The target was small ribosomal subunit protein bS18 from Bradymonadales: MARSKYGRINWRRRRKIDPFDENPSWRIDYKNPELLKLFLTTTGKMLPARITGLSAKNQRRLRQAILRSRQIALLPHTTHKS

The starting binder was a nanobody, numbered sequentially along its chain: EVQLVESGGGLVQAGESLRLSCAASGSIAGAFLAGWYRQPPGKQREGVAAINLFEVLLYAESVKGRFAISKANAKNTVYLQMNSLRPEDTAVYYCKVILDGVTYWGQGTQVTVSS

The predicted pose of the binder on its target:
């Protein structure tokens, strides 16, 4: 039980909502590389959930979709050159 | 801690253009995502356009070729250029920014397209 329901409001922010839960038109789908690319660095690595706000569940689902998308050549594999 | 204010909405005729602006109260240069969403009358909110921190773009299929999102980091502003507007584009348009995993929304601006 909280001493005050708003003790340190800023550290308890309720604005960390998973982008896929907030946007019903977005679905994690390996066949949609345009959406998946939003979550990648320029070298093709996944952005950390700290930056994107993804839940752990959706971070794992996104990783699997990206790996599958690479296997069927809709996304490139990671690269260290252009 | 980041406040977003949309402007540029209004009433226009089909075929006309509008440019929406979303002014942020702080830096959005490091934002994972900046985007525009809309809620048509009686419908669920839907994504319109997004730009990530590497300027990768995403558009809803219904607006591709007509709408263009851009971001001016020096002005802390996100834009949506809306060309060839249709009555189906009528909605309240919202700006969204995701910064350090936290989502911020604007209050919305009404866009109404008459036939």
């Amino acid at each position: 039980m909280a001493r005050s329901k708003y003790g340190r409001i800023n550290w308890r922010r309720r604005r960390k909502i998973d982008p896929f839960d907030e946007n019903p038109s977005w679905r994690i789908d390996y066949k949609n590389p345009e959406l998946l690319k939003l979550f990648l660095t320029t070298t093709g690595k996944m952005l950390p959930a700290r930056i994107t706000g993804l839940s752990a569940k959706n971070q794992r689902r996104l990783r699997q979709a990206i790996l599958r998308s690479r296997q069927i050549a809709l996304l490139p594999h990671t690269t260290h050159k252009s | 801690e980041v406040q977003l204010v949309e402007s540029g909405g209004g009433l226009v005729q089909a075929g006309e253009s509008l440019r929406l602006s979303c002014a942020a109260s702080g830096s959005i240069a490091g934002a994972f995502l900046a985007g525009w969403y809309r809620q048509p009358p009686g419908k669920q909110r839907e994504g319109v356009a997004a730009i990530n921190l590497f300027e990768v773009l995403l558009y809803a299929e219904s607006v591709k070729g007509r709408f263009a999102i851009s971001k001016a980091n020096a002005k802390n502003t996100v834009y949506l250029q809306m060309n060839s507007l249709r009555p189906e584009d009528t909605a309240v348009y919202y700006c969204k920014v995701i910064l350090d995993g936290v989502t911020y929304w604007g209050q919305g601006t009404q866009v109404t397209v008459s036939s």

All structures and binding outcomes described here came from computation, not from experimental measurement.

When V102->L/Y104->F was introduced into CDR3, predicted binding held roughly steady. Valine had grazed target R13, R15 and K16, and the longer leucine settled against R15, while position 104 lost its faint contact with R13. These conservative changes apparently mattered little, and the starting sequence remained the working design.

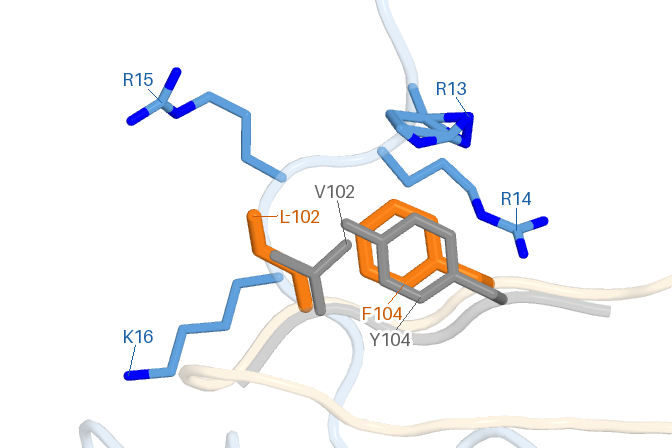
V102->L/Y104->F beside target R13 to K16, with old side chains in gray, new ones in orange and target residues in blue. Dashes in these pictures mark polar contacts in a single prediction; only those that persist from model to model count as bonds in the text.

Once N52->S/L57->K was made in CDR2, the binder was predicted to bind more loosely. Binder N52 had hydrogen-bonded to the backbone of target L38; serine still touched L38 but lost the bond, plausibly for lack of reach. Position 57 made no lasting contact either way, while binder F32, L58 and I98 each lost some packing. The variant was dropped.

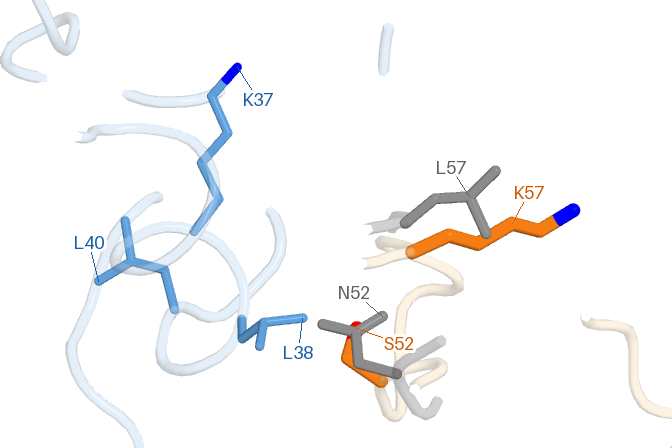
N52->S/L57->K with target K37, L38 and L40.

The F32->W/N52->T substitutions severely compromised predicted affinity. Binder F32, in CDR1, had rested against target L38, F39, L47, I51 and T52, a largely hydrophobic patch, and N52 had bonded to the L38 backbone. The variant could not be placed reliably, so neither substitution could be singled out, and both were discarded.

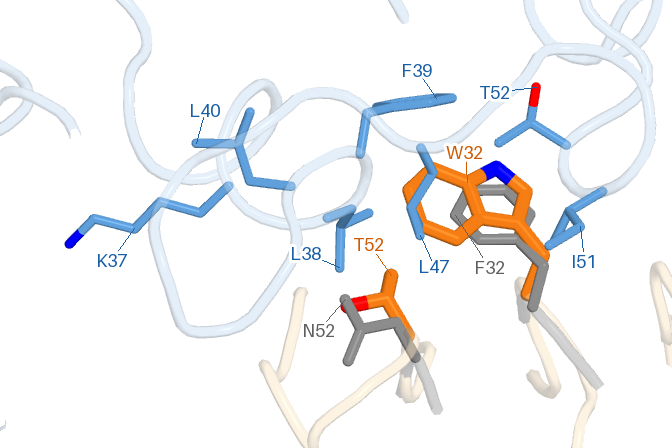
F32->W/N52->T laid onto the earlier pose, with target K37 to L40, L47, I51 and T52.

With F54->S/D100->M, the complex was expected to form less readily. In CDR2, the ring of F54 had covered target T41 and T42, which the small serine only brushed. Methionine in CDR3 remained as peripheral as the aspartate it replaced. Binder L53 gained target L47 as F32 lost L38, but the missing aromatic surface seemed the likelier cost, and neither change was kept.

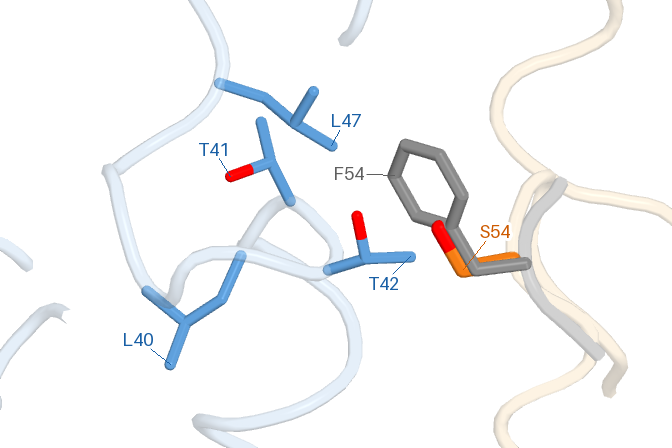
F54->S with target L40, T41, T42 and L47.

Making L33->V/L57->M left predicted binding essentially untouched. In CDR1, the shorter valine gave up leucine's packing against target W26 and L38, and position 57 again stayed clear of the target. The packing at position 33 therefore appeared dispensable, but the variant offered no advantage and was not adopted.

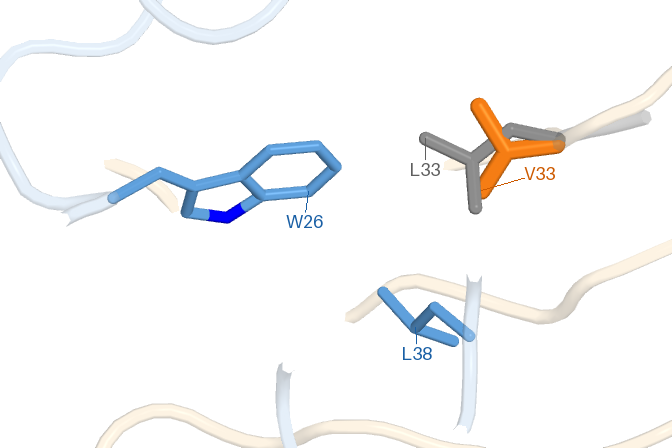
L33->V with target W26 and L38.

When G101->R/T103->S was introduced into CDR3, predicted binding improved. Glycine had formed backbone hydrogen bonds with target R50 and I51; arginine instead bonded through its backbone to I17 and lay against R50 and G53. Serine hydrogen-bonded to target E22, which threonine had only skirted. Elsewhere, binder F54 gained target L47 and F32 lost L38. Both arginine's long packing surface and the new polar contact could have helped, and the pair entered the working design.

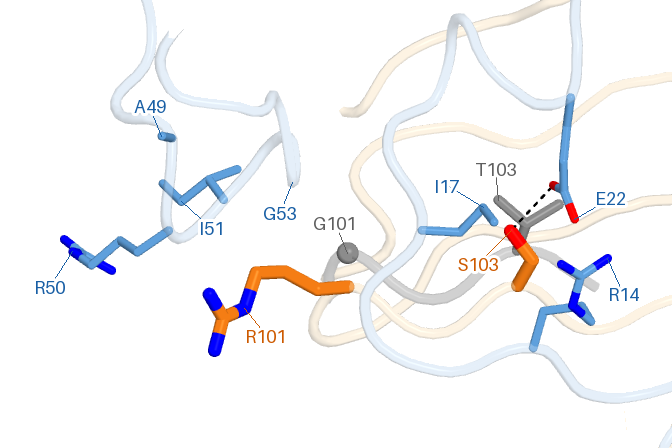
G101->R/T103->S with target R14, I17, E22, A49 to I51 and G53.

Once V56->G/Y104->D was made, the binder was predicted to hold the target more loosely. Glycine removed the CDR2 side chain that had packed against target K37 and L38, while position 104 had no stable contact before or after. The binder shifted, and its R101 left target R50 and G53. New contacts, including a salt bridge from binder D100 to target K16, apparently did not compensate, and the variant was set aside.

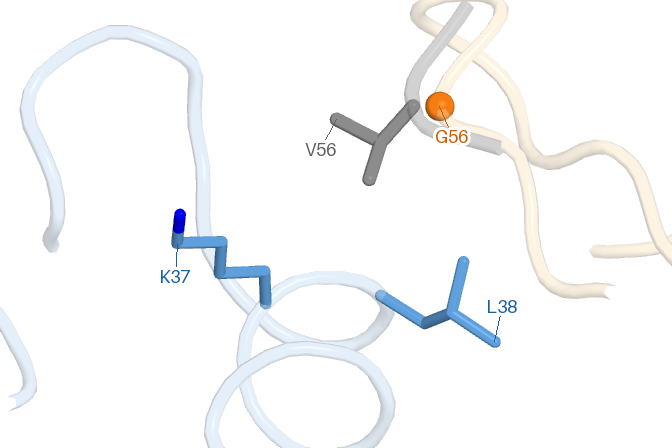
V56->G with target K37 and L38.

The N52->Y/L57->F substitutions in CDR2 sharply reduced predicted affinity, and no dependable binding arrangement emerged. Tyrosine put a bulky ring where asparagine had bonded to the backbone of target L38, whereas L57 had scarcely reached that residue. Crowding at position 52 was a plausible but unproven cause. The working design stood.

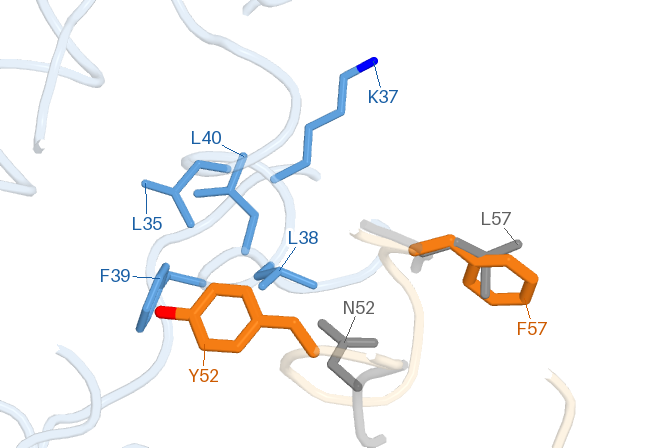
N52->Y/L57->F laid onto the earlier pose, with target L35 and K37 to L40.

After L33->H/S103->Y, the complex was expected to form far less readily. A polar ring replaced the binder leucine lying against target L38, and a large aromatic replaced the serine bonded to target E22. Either might have fitted poorly, but the modelled complex was too uncertain to tell, and both were rejected.

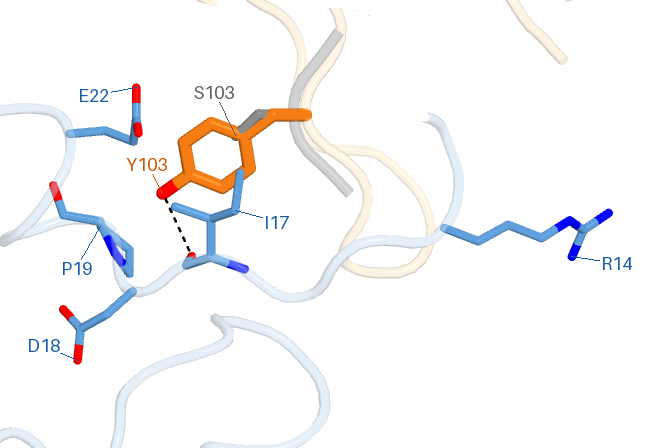
S103->Y with target R14, I17, D18, P19 and E22.

Making V56->F/V102->I had little effect on predicted binding. Phenylalanine kept target K37 and exchanged L38 for T41 and T42, while isoleucine lost valine's contact with target R14. Position 56 seemed able to house a large ring, but with no net benefit the variant was not retained.

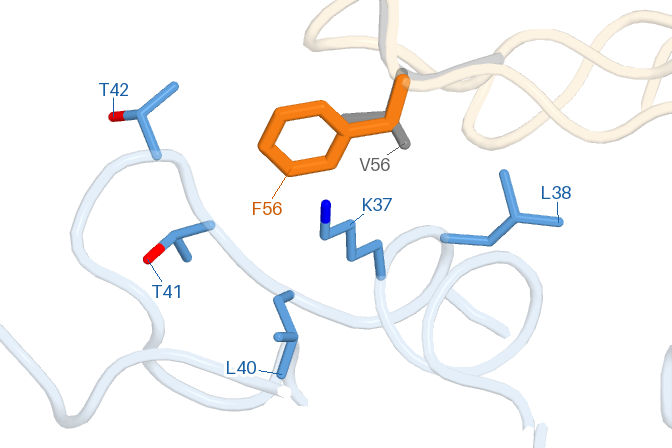
V56->F with target K37, L38 and L40 to T42.

When R101->N/V102->Q was introduced, predicted binding declined. Asparagine touched target K16 and R50 and bonded to the R50 backbone, but lacked arginine's contact with G53 and backbone bond to I17. Glutamine lay against target R14 as valine had. The changed contacts suggested that the shorter residue at 101 was responsible, and the working design was kept.

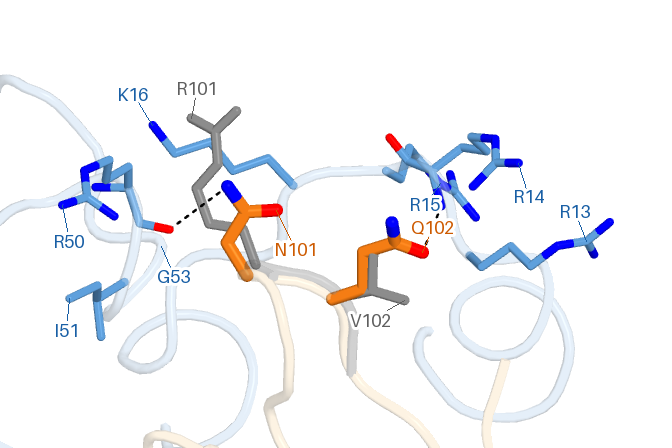
R101->N/V102->Q with target R13 to K16, R50, I51 and G53.

Once S103->Q/Y104->W was made, the binder was predicted to bind less tightly. Tryptophan reached target R13, where tyrosine had made no stable contact, but glutamine lost serine's hydrogen bond to target E22. The salt bridge between E22 and binder K96, in CDR3, also disappeared. Disturbing this polar cluster probably outweighed the added packing, and the variant was abandoned.

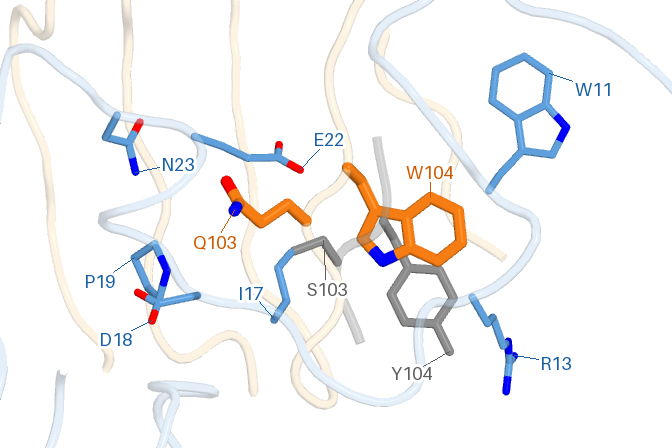
S103->Q/Y104->W with target W11, R13, I17 to P19, E22 and N23.

The F32->L/F54->Y substitutions greatly compromised predicted affinity. Both altered binder rings had packed against target L47, F32 also covering F39, I51 and T52, and F54 covering T41 and T42. Leucine offered less surface, and tyrosine added a hydroxyl needing room and a partner. No trustworthy model distinguished these effects, and neither substitution went forward.

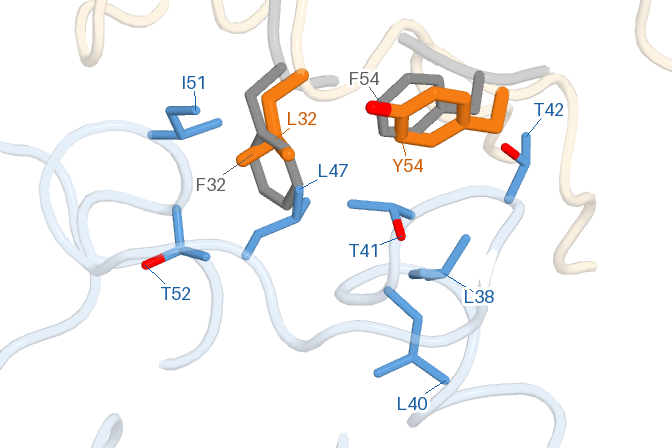
F32->L/F54->Y with target L38, L40 to T42, L47, I51 and T52.

With V56->A/S103->R, the complex was expected to form less readily. Alanine retained target K37 but not L38. Arginine replaced serine's hydrogen bond with a salt bridge to target E22 and packed against I17, yet binder F54 lost target L47 and binder I98 lost P19. The larger residue may have strained the fit despite its complementary charge. The variant was not kept.

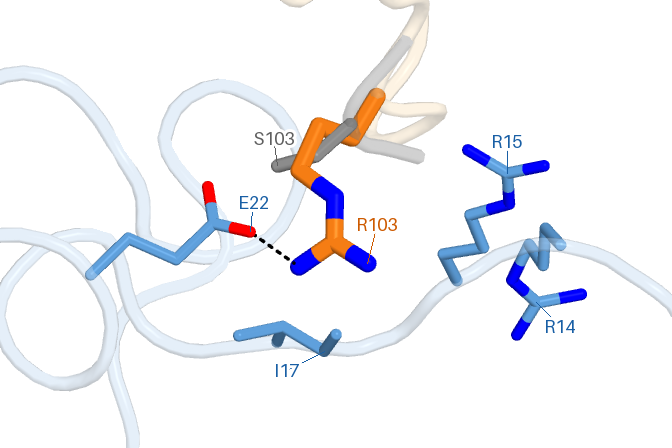
S103->R with target R14, R15, I17 and E22.

Making F32->L/V56->H weakened predicted binding. Leucine kept only target T52, surrendering F39, L47 and I51. Histidine stayed against target K37 and bonded to the T41 backbone, and binder N52 gained bonds to the target backbone, though R101 lost its packing on R50. The extra hydrogen bonds seemingly could not replace hydrophobic coverage, so the working design was unchanged.

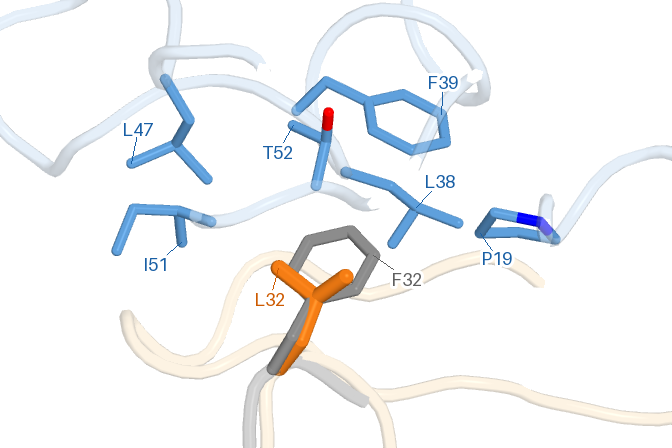
F32->L with target P19, L38, F39, L47, I51 and T52.

When V102->W/S103->R was introduced, predicted binding fell. Tryptophan extended valine's contact with target R14 to R13, and arginine again formed a salt bridge with target E22. These apparent gains did not explain the decline, although its recurrence with a different partner cast suspicion on arginine at 103. The pair was discarded.

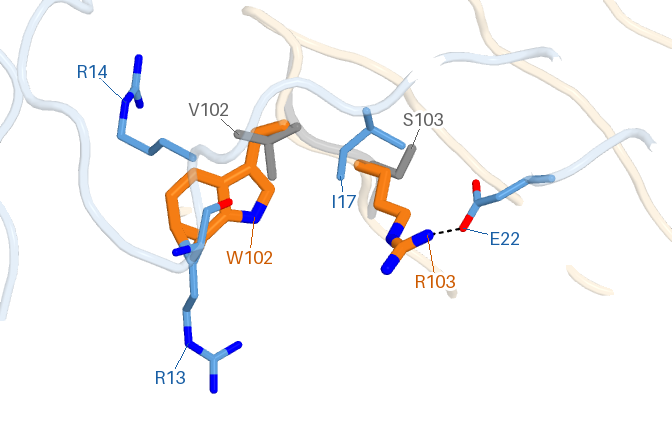
V102->W/S103->R with target R13, R14, I17 and E22, the old binder laid onto the new pose.

Once F32->W/V56->T was made, the binder was predicted to bind more tightly. Tryptophan preserved contacts with target F39, L47, I51 and T52, hydrogen-bonded to the T52 backbone and reached P19, which binder I98 released. Threonine kept target K37 but not L38. The larger ring, with its hydrogen-bond donor, was the likelier contributor, and the earlier collapse with F32->W/N52->T now pointed toward position 52. Both substitutions joined the working design.

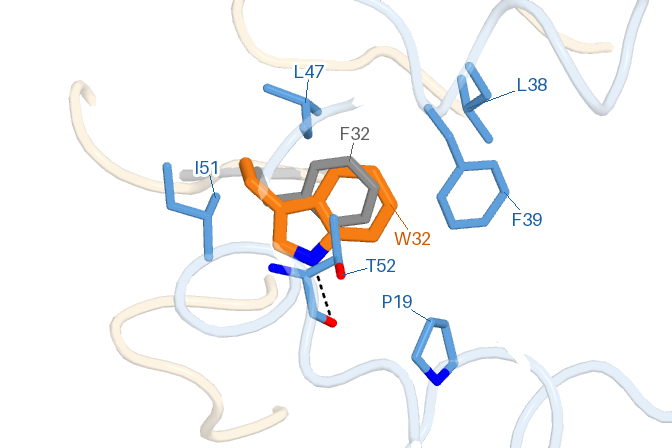
F32->W with target P19, L38, F39, L47, I51 and T52.

The D100->R/R101->G substitutions reduced predicted affinity. Binder R101 had by then bonded to the backbones of target K16 and R50 and packed against R50 and G53; glycine offered just a backbone bond to I51. Arginine at 100 only skimmed the target, which aspartate had not stably touched, and binder W32 exchanged P19 for a bond to the I51 backbone. Arginine's value thus appeared to depend on placement more than charge, and the variant was rejected.

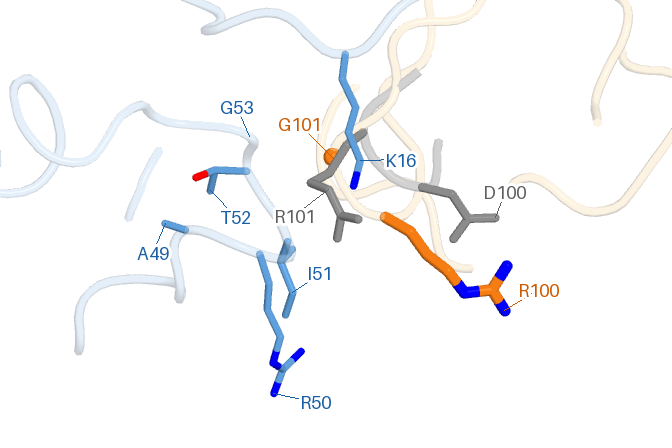
D100->R/R101->G with target K16 and A49 to G53.

The best design, whose modelled interface was of moderate confidence, carried F32->W/V56->T/G101->R/T103->S: EVQLVESGGGLVQAGESLRLSCAASGSIAGAWLAGWYRQPPGKQREGVAAINLFETLLYAESVKGRFAISKANAKNTVYLQMNSLRPEDTAVYYCKVILDRVSYWGQGTQVTVSS

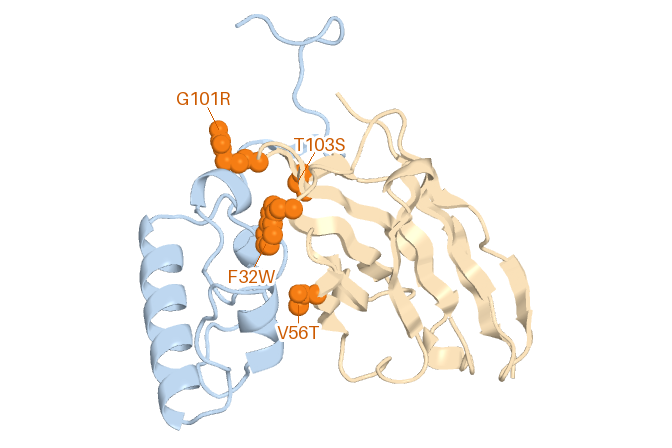
The final complex, with the target in pale blue, the binder in pale orange and side chains differing from the start as orange spheres.

Although the substitutions were always tested in pairs, the predictions favored a large aromatic at binder position 32 over target F39, L47, I51 and T52, phenylalanine at 54 against T41 and T42, and asparagine at 52 bonded to the L38 backbone. In CDR3 they favored arginine at 101 along target R50 and G53, and a small serine at 103 joining binder K96 and framework W105 around target E22. Binder L58, never varied, covered target W26, E34, L35 and L38. Positions 56, 57, 102 and 104 tolerated some hydrophobic exchanges, with threonine at 56 in the best design. The predictions argued against replacing N52 or F54, shrinking 32 or 101, cutting 56 back to glycine or alanine, and enlarging 103, even to gain a salt bridge.